# Mutations in a nanobody designed against a phage recombinase

The target was a RecA/RadA family phage recombinase from bacteria.

Target sequence: MAAITKSGTPSLSSATPPPNNRLSGLYAGEVIAAGDACVIKNDGKIYRASGAANDGNAVVDGFAATSAAPGESLSLYWGVNFNYGKNLTPGTSLYLSGTVPGGLDTAPSTGGTTVIGRVVDSTRIYVQKSY

Starting nanobody, numbered sequentially: QVQLVESGGGLVQAGGSLRLSCVVSGSTISDKVMGWYRQAPGKQRELVAAIDSENYIAYVDSVKGRFTISKDNAKKTVYLQMNSLKPEDTADYFCNLMDEYYYDDSVWGQGTQVTVSS

Backbone model:
């Protein structure tokens, strides 16, 4: 099993997500690429989430829609569709990857045991928080 | 004193290529977040690409597939290979060096101008 591959730069597939599906006013603690599954850590900053272990790094607070360097602002999104990949199989459940930080896999990982996304069509996924 | 010197900018026709270089003195780069930013007249400076100490890379959407960031830790040099250039890529391009823990203390280069004619 392997993380599904991003195609191009992932992006929101909706121009204006509902306000209840966005958490704004966050700052990156490391390099974040658009489409990364992210976690808020105890310094109050955003990091790529990882399912490599069953610990706090496996929490998914949402997905980045933009790329950011450390210290730059971004918002996290959930309950929305993303343009994400190619040749995806609709209806496939997605889990936080244990091998690619911020990535998704078609099978559970050690810490990524919750479905946090569903493939909508060959290019788009629906994403959600892990709680 | 940490200094960053960009080079490789210039005038190029649409569809062309340029390679930007950023030479760092006074610091290592292997343990830093290195970035390329650009600023067009009247616009805010925006991230183009960043690479961290573990070689994780992020690009802004408009350049992915066309631009490639890379680095040579031994030469303390960061590169931006810019292919399939478009007029909207016209901007001043700046190199940035940032400590992973103290990123408020980032260092900027002077910039190198890229102009893409149609």
């Amino acid at each position: 099993m392997a993380a599904i591959t991003k195609s191009g730069t992932p992006s929101l597939s909706s121009a204006t997500p509902p306000p209840n599906n966005r958490l704004s006013g966050l700052y990156a603690g490391e390099v974040i690429a658009a489409g990364d599954a992210c976690v808020i850590k105890n310094d109050g900053k955003i990091y790529r989430a990882s399912g490599a272990a069953n610990d706090g790094n496996a929490v998914v607070d949402g997905f980045a829609a933009t790329s950011a360097a450390p210290g730059e602002s971004l918002s996290l999104y959930w309950g929305v569709n993303f343009n994400y990949g190619k040749n995806l199989t609709p209806g496939t459940s997605l889990y936080l990857s244990g091998t690619v930080p911020g990535g998704l896999d078609t099978a559970p990982s050690t810490g990524g045991t919750t479905v946090i996304g569903r493939v909508v069509d060959s290019t788009r996924i629906y994403v959600q928080k892990s709680y | 004193q940490v200094q960053l010197v960009e080079s490789g900018g210039g005038l190029v026709q649409a569809g062309g290529s340029l390679r930007l270089s950023c030479v760092v003195s006074g610091s290592t780069i292997s343990d830093k977040v290195m970035g390329w930013y650009r600023q067009a007249p009247g616009k805010q400076r925006e991230l183009v690409a960043a690479i961290d100490s573990e070689n994780y890379i992020a690009y802004v959407d408009s350049v992915k597939g066309r631009f490639t960031i890379s680095k040579d830790n031994a030469k303390k040099t960061v590169y931006l290979q810019m292919n399939s250039l478009k007029p909207e890529d016209t901007a001043d391009y700046f190199c940035n060096l940032m400590d992973e823990y103290y990123y408020d203390d980032s260092v900027w280069g002077q910039g190198t101008q890229v102009t893409v004619s149609s």

All structures and binding effects below were computed and would need experimental confirmation.

## Trial 1

The starting nanobody received Asp52Trp, Tyr56Gln, Met98Val and Tyr103Asn. In CDR2, Asp52 had formed a salt bridge with target Arg48, which Tyr56 also touched. In CDR3, Met98 and Tyr103 had rested against target Pro70. The variant showed greatly reduced predicted binding. No reliable binding position emerged, and no single mutation could be blamed.

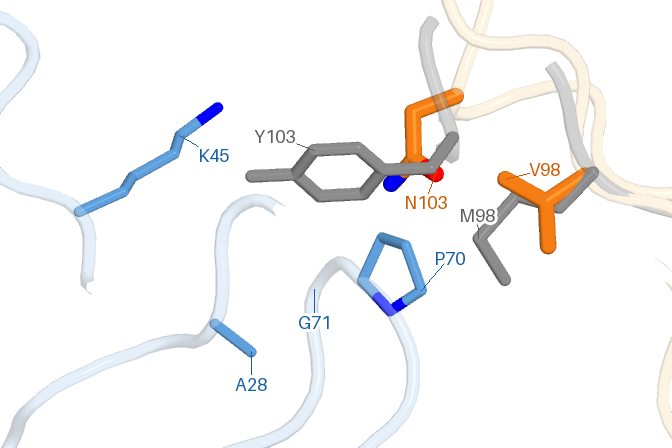
Tyr103Asn and Met98Val overlaid on the earlier pose, with old side chains gray, new ones orange, and target Lys45, Pro70 and Gly71 blue. These views use one predicted model apiece and draw its polar contacts as dashes; some don't hold up in repeat predictions, and the text doesn't count them.

## Trial 2

Tyr56Met replaced a CDR2 tyrosine that lay against target Val31, Ala33 and Arg48 and hydrogen-bonded to target Asp36. With this mutation, interaction was predicted to be strongly disfavoured. The complex could not be modelled reliably, possibly because methionine offered neither a flat ring nor a hydroxyl.

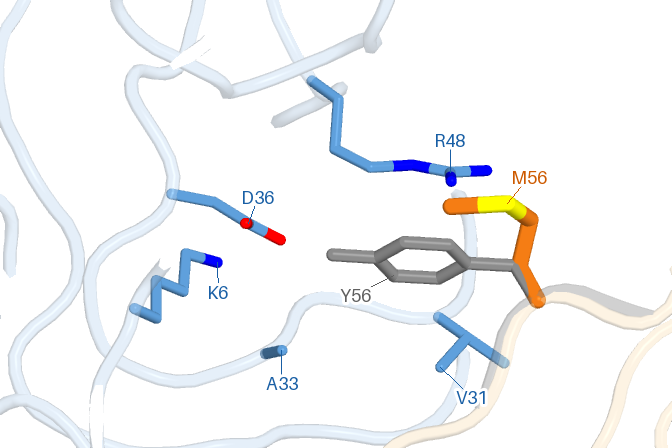
Tyr56Met overlaid on the earlier pose, near target Val31, Asp36 and Arg48.

## Trial 3

Asp31Asn, Tyr56Gly, Met98Arg and Glu100Tyr were combined. Tyr56 had bonded to target Asp36 and Met98 had touched target Pro70, whereas Glu100 only grazed target Gly29 and Asp31 had no steady partner. The set was expected to weaken the complex severely. Its contacts were unresolved, although losing the tyrosine ring plausibly contributed.

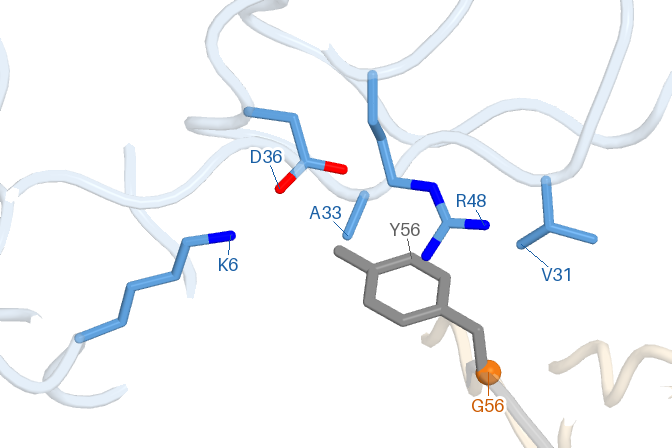
Tyr56Gly overlaid on the earlier pose, near target Ala33, Asp36 and Arg48.

## Trial 4

Tyr56Trp enlarged the ring that met target Val31, Ala33, Asp36 and Arg48. The variant showed much weaker computed binding. It had no dependable placement, suggesting that aromatic character alone could not replace tyrosine's size and hydroxyl.

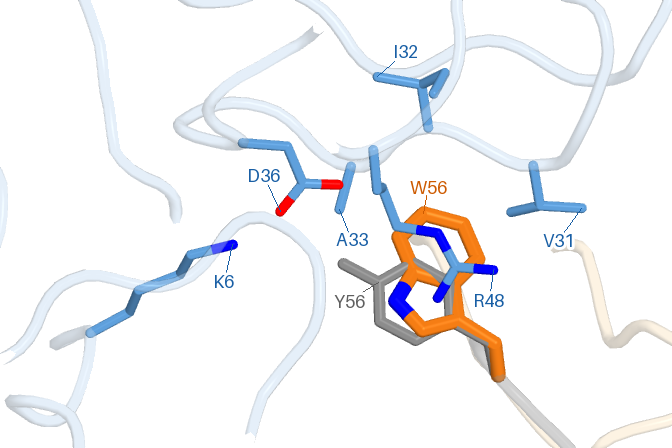
Tyr56Trp overlaid on the earlier pose, near target Val31, Asp36 and Arg48.

## Trial 5

Tyr102His altered a CDR3 residue with no persistent target contact. With this mutation, interaction was predicted to be favoured, and the variant replaced the starting design as the baseline. His102 also lacked a steady partner, so the contacts did not explain the gain.

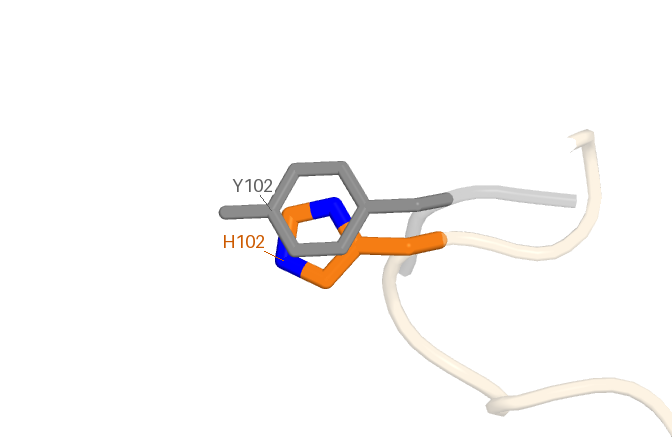
Tyr102His, with no target residue close enough to draw.

## Trial 6

Asp31Thr in CDR1, Asn55Asp in CDR2, and Glu100Gln and Asp104Glu in CDR3 changed residues without steady target contacts in the baseline. The set was expected to strengthen the complex and was carried forward. Only Gln100 gained contacts, hydrogen-bonding to the backbone of target Gly29 and lying against target Gly29, Glu30 and Pro70. A neutral amide may have helped by supplying a hydrogen-bond donor and easing repulsion from target Glu30, but its contribution was not isolated.

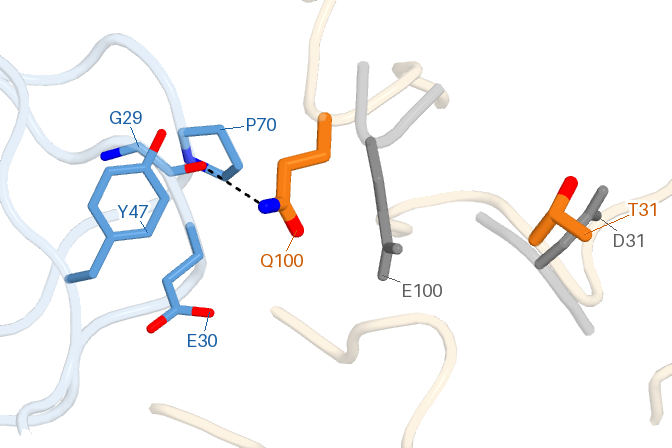
Glu100Gln and Asp31Thr, shown with target Gly29, Glu30 and Pro70.

## Trial 7

Tyr56Arg, Ile57Phe, Tyr59Pro and Tyr101Arg were introduced together. Tyr56 had lain against target Arg48, Ile57 had brushed target Ala33, and Tyr59 had made a backbone hydrogen bond to target Ser67. Tyr101 had no regular partner. The variant showed sharply reduced predicted binding and could not be placed confidently. Repulsion between Arg56 and target Arg48, or backbone disruption by proline, could have contributed.

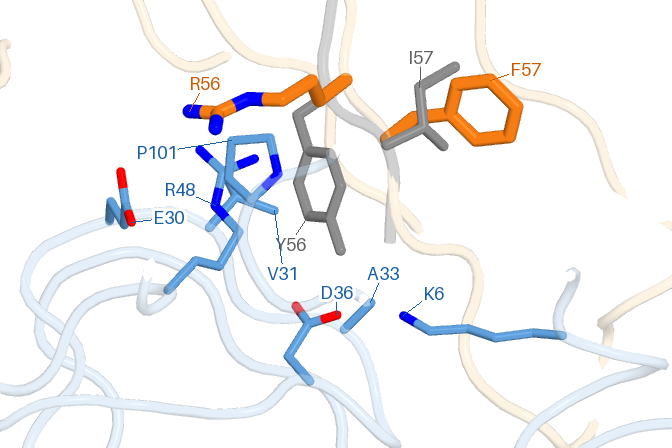
Tyr56Arg and Ile57Phe overlaid on the earlier pose, near target Ala33, Asp36 and Arg48.

## Trial 8

Ala58Pro changed a small CDR2 residue that sat against target Ala33. With this mutation, interaction was computed to be heavily disfavoured. No convincing complex resulted, perhaps because proline distorted the backbone between the nanobody's contact residues Tyr56 and Tyr59.

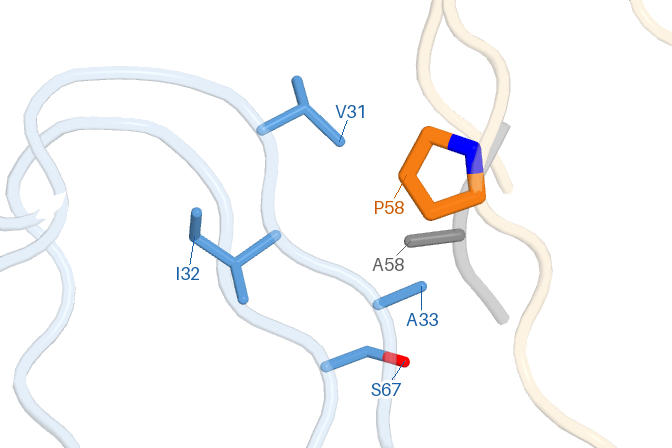
Ala58Pro, shown with target Ile32, Ala33 and Ser67.

## Trial 9

Tyr103Arg replaced a CDR3 tyrosine that hydrogen-bonded to target Lys45 and covered target Lys45, Pro70 and Gly71. The mutation was expected to weaken the complex. Arg103 touched only target Pro70, and the nanobody's Gln100 lost its hold on target Gly29 and Glu30. A positive charge near target Lys45 may have displaced the loop.

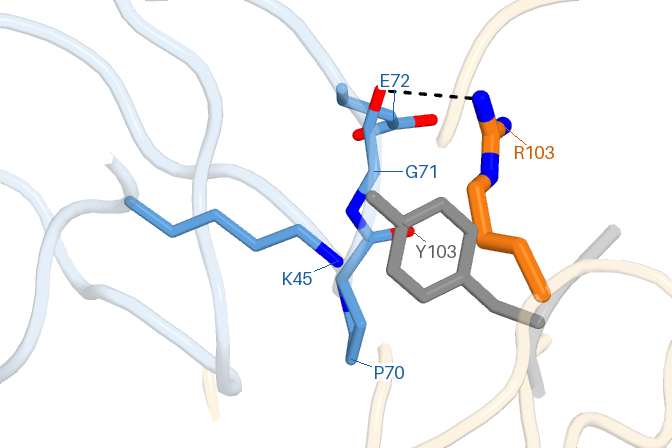
Tyr103Arg, shown with target Lys45, Pro70 and Gly71.

## Trial 10

Gln100His replaced the CDR3 amide that bonded to the backbone of target Gly29 and touched target Glu30 and Pro70. The variant showed far weaker modelled binding. His100 retained only the contact with target Glu30, suggesting that its shorter, stiffer side chain could not reproduce glutamine's reach.

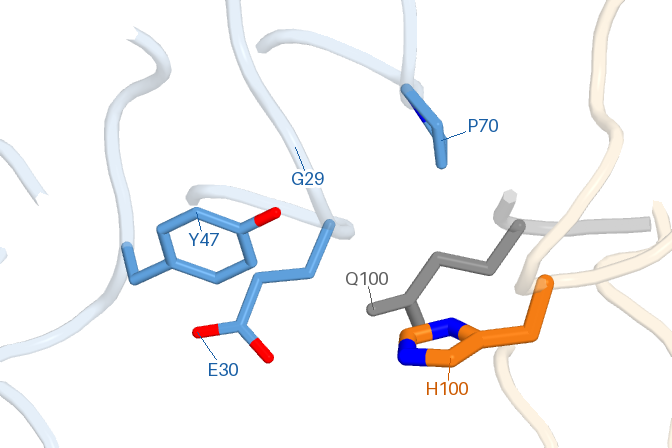
Gln100His, shown with target Gly29, Glu30 and Pro70.

## Trial 11

Asp52Leu removed the CDR2 carboxylate paired with target Arg48. With this mutation, interaction was predicted to be disfavoured. The nanobody adopted a different pose, with Leu52 against target Pro101. The salt bridge had probably helped to set the original orientation.

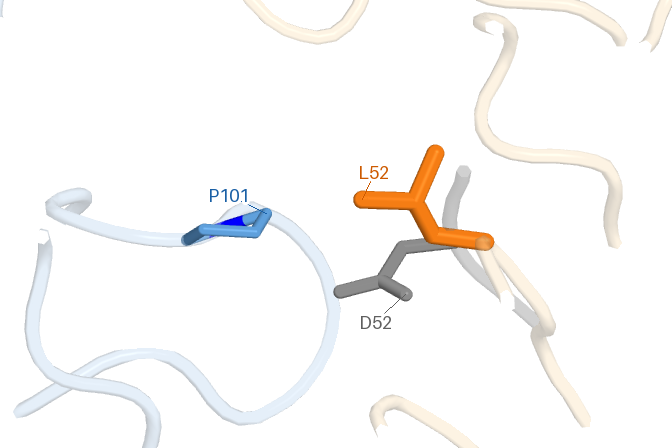
Asp52Leu near target Pro101, with the old binder overlaid on the new pose.

## Trial 12

Asp52Gln exchanged the same partner of target Arg48 for a longer, neutral amide. It was expected to weaken the complex greatly. No trustworthy pose was found, suggesting that polarity could not substitute for a short, charged side chain.

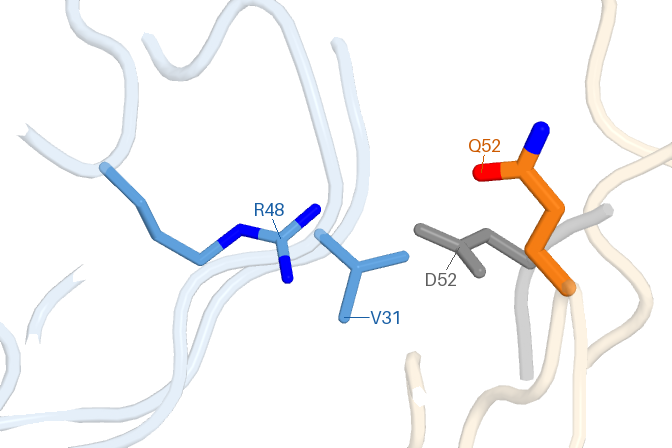
Asp52Gln overlaid on the earlier pose, near target Val31 and Arg48.

## Trial 13

Tyr103Pro replaced the CDR3 side chain that met target Lys45, Pro70 and Gly71. The variant showed improved predicted binding and became the baseline. Pro103 gave up the contacts with target Lys45 but stayed against target Pro70 and Gly71, while the nanobody's Val33 gained contact with target Val31. Proline may have stiffened CDR3 in a suitable shape, outweighing the lost hydrogen bond without adding arginine's charge.

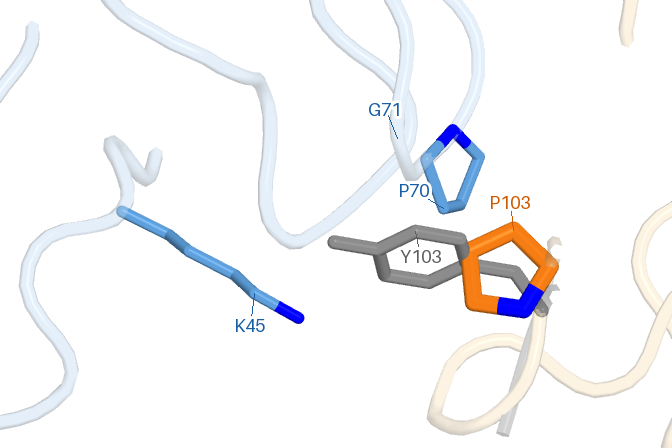
Tyr103Pro, shown with target Lys45, Pro70 and Gly71.

## Trial 14

Val33Leu, Asp52Thr, Tyr56Ala and Pro103Asn spanned all three CDRs. Val33 and Pro103 had touched target Pro70, while Asp52 and Tyr56 had engaged target Val31 and Arg48. With these mutations, interaction was predicted to be strongly disfavoured. The binding position was uncertain, consistent with earlier substitutions at nanobody positions 52 and 56, although the effects could not be separated.

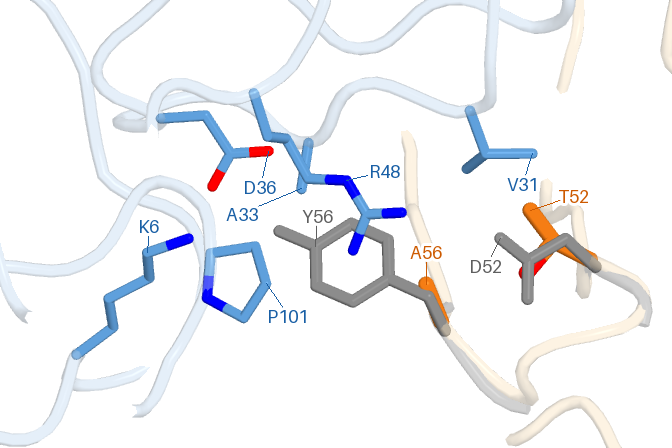
Tyr56Ala and Asp52Thr overlaid on the earlier pose, near target Val31, Asp36 and Arg48.

## Trial 15

Ala50Ile, Asp52Leu, Ala58Val and Gln100Glu changed residues that contacted target Val31, Arg48, Ala33 and Gly29, respectively. The set was expected to weaken the complex substantially. No contacts could be assigned reliably. Crowding at the alanine sites may have compounded the removal of the Asp52 charge and the Gln100 donor.

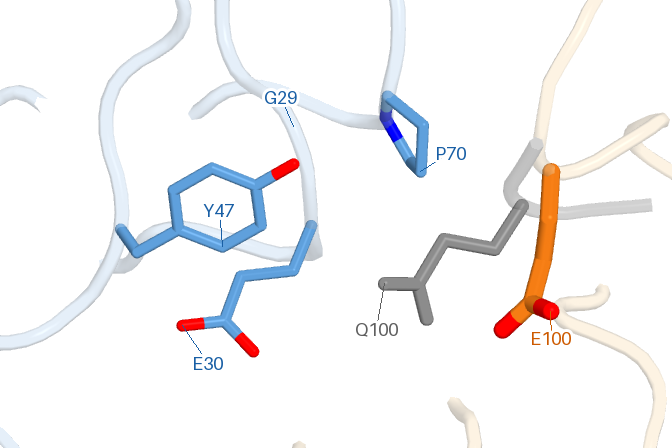
Gln100Glu overlaid on the earlier pose, near target Gly29, Glu30 and Pro70.

## Trial 16

Ala50Pro, Tyr56Arg, Tyr59Trp and Pro103Ser replaced partners of target Val31, Asp36, Ser67 and Pro70, respectively. The variant showed greatly reduced computed binding. It lacked a well-defined pose, like every variant without Tyr56, though the other mutations may also have mattered.

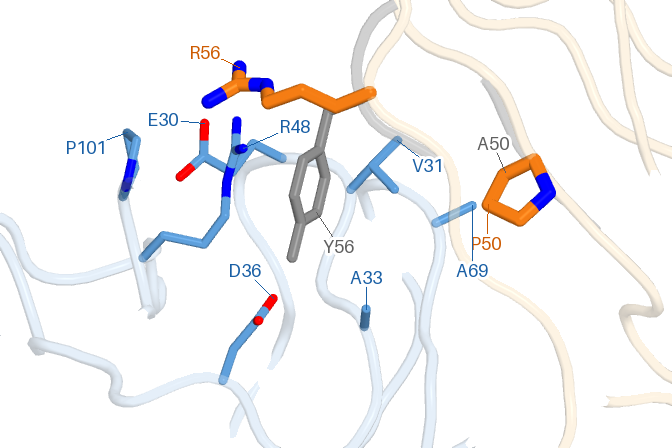
Tyr56Arg and Ala50Pro overlaid on the earlier pose, near target Val31, Asp36 and Arg48.

## Final design

The best design came from trial 13 and was predicted to bind far better than the start. It carried Asp31Thr, Asn55Asp, Glu100Gln, Tyr102His, Tyr103Pro and Asp104Glu.

Final sequence: QVQLVESGGGLVQAGGSLRLSCVVSGSTISTKVMGWYRQAPGKQRELVAAIDSEDYIAYVDSVKGRFTISKDNAKKTVYLQMNSLKPEDTADYFCNLMDQYHPEDSVWGQGTQVTVSS

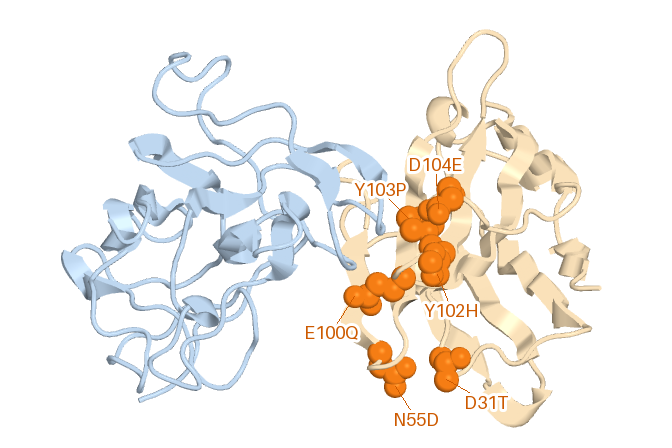
The final complex, with the target pale blue, the binder pale orange and the changed side chains as orange spheres.

## What the predictions favoured

In CDR2, the predictions favoured a short acid at position 52 to pair with target Arg48, and tyrosine at 56 to cover target Val31, Ala33 and Arg48 while bonding to target Asp36. In CDR3, they favoured glutamine at 100 to reach the backbone of target Gly29, and compact proline at 103 against target Pro70 and Gly71. His102 helped without a steady contact.

The nanobody's Val33, Ala50, Ala58 and Met98 supplied nonpolar packing, while Tyr37 and the Tyr59 backbone hydrogen-bonded to target Glu72 and Ser67, respectively. Of these, only Ala58 was mutated alone. The predictions argued against replacing Asp52 or Tyr56, and against proline at 58, histidine at 100 or arginine at 103.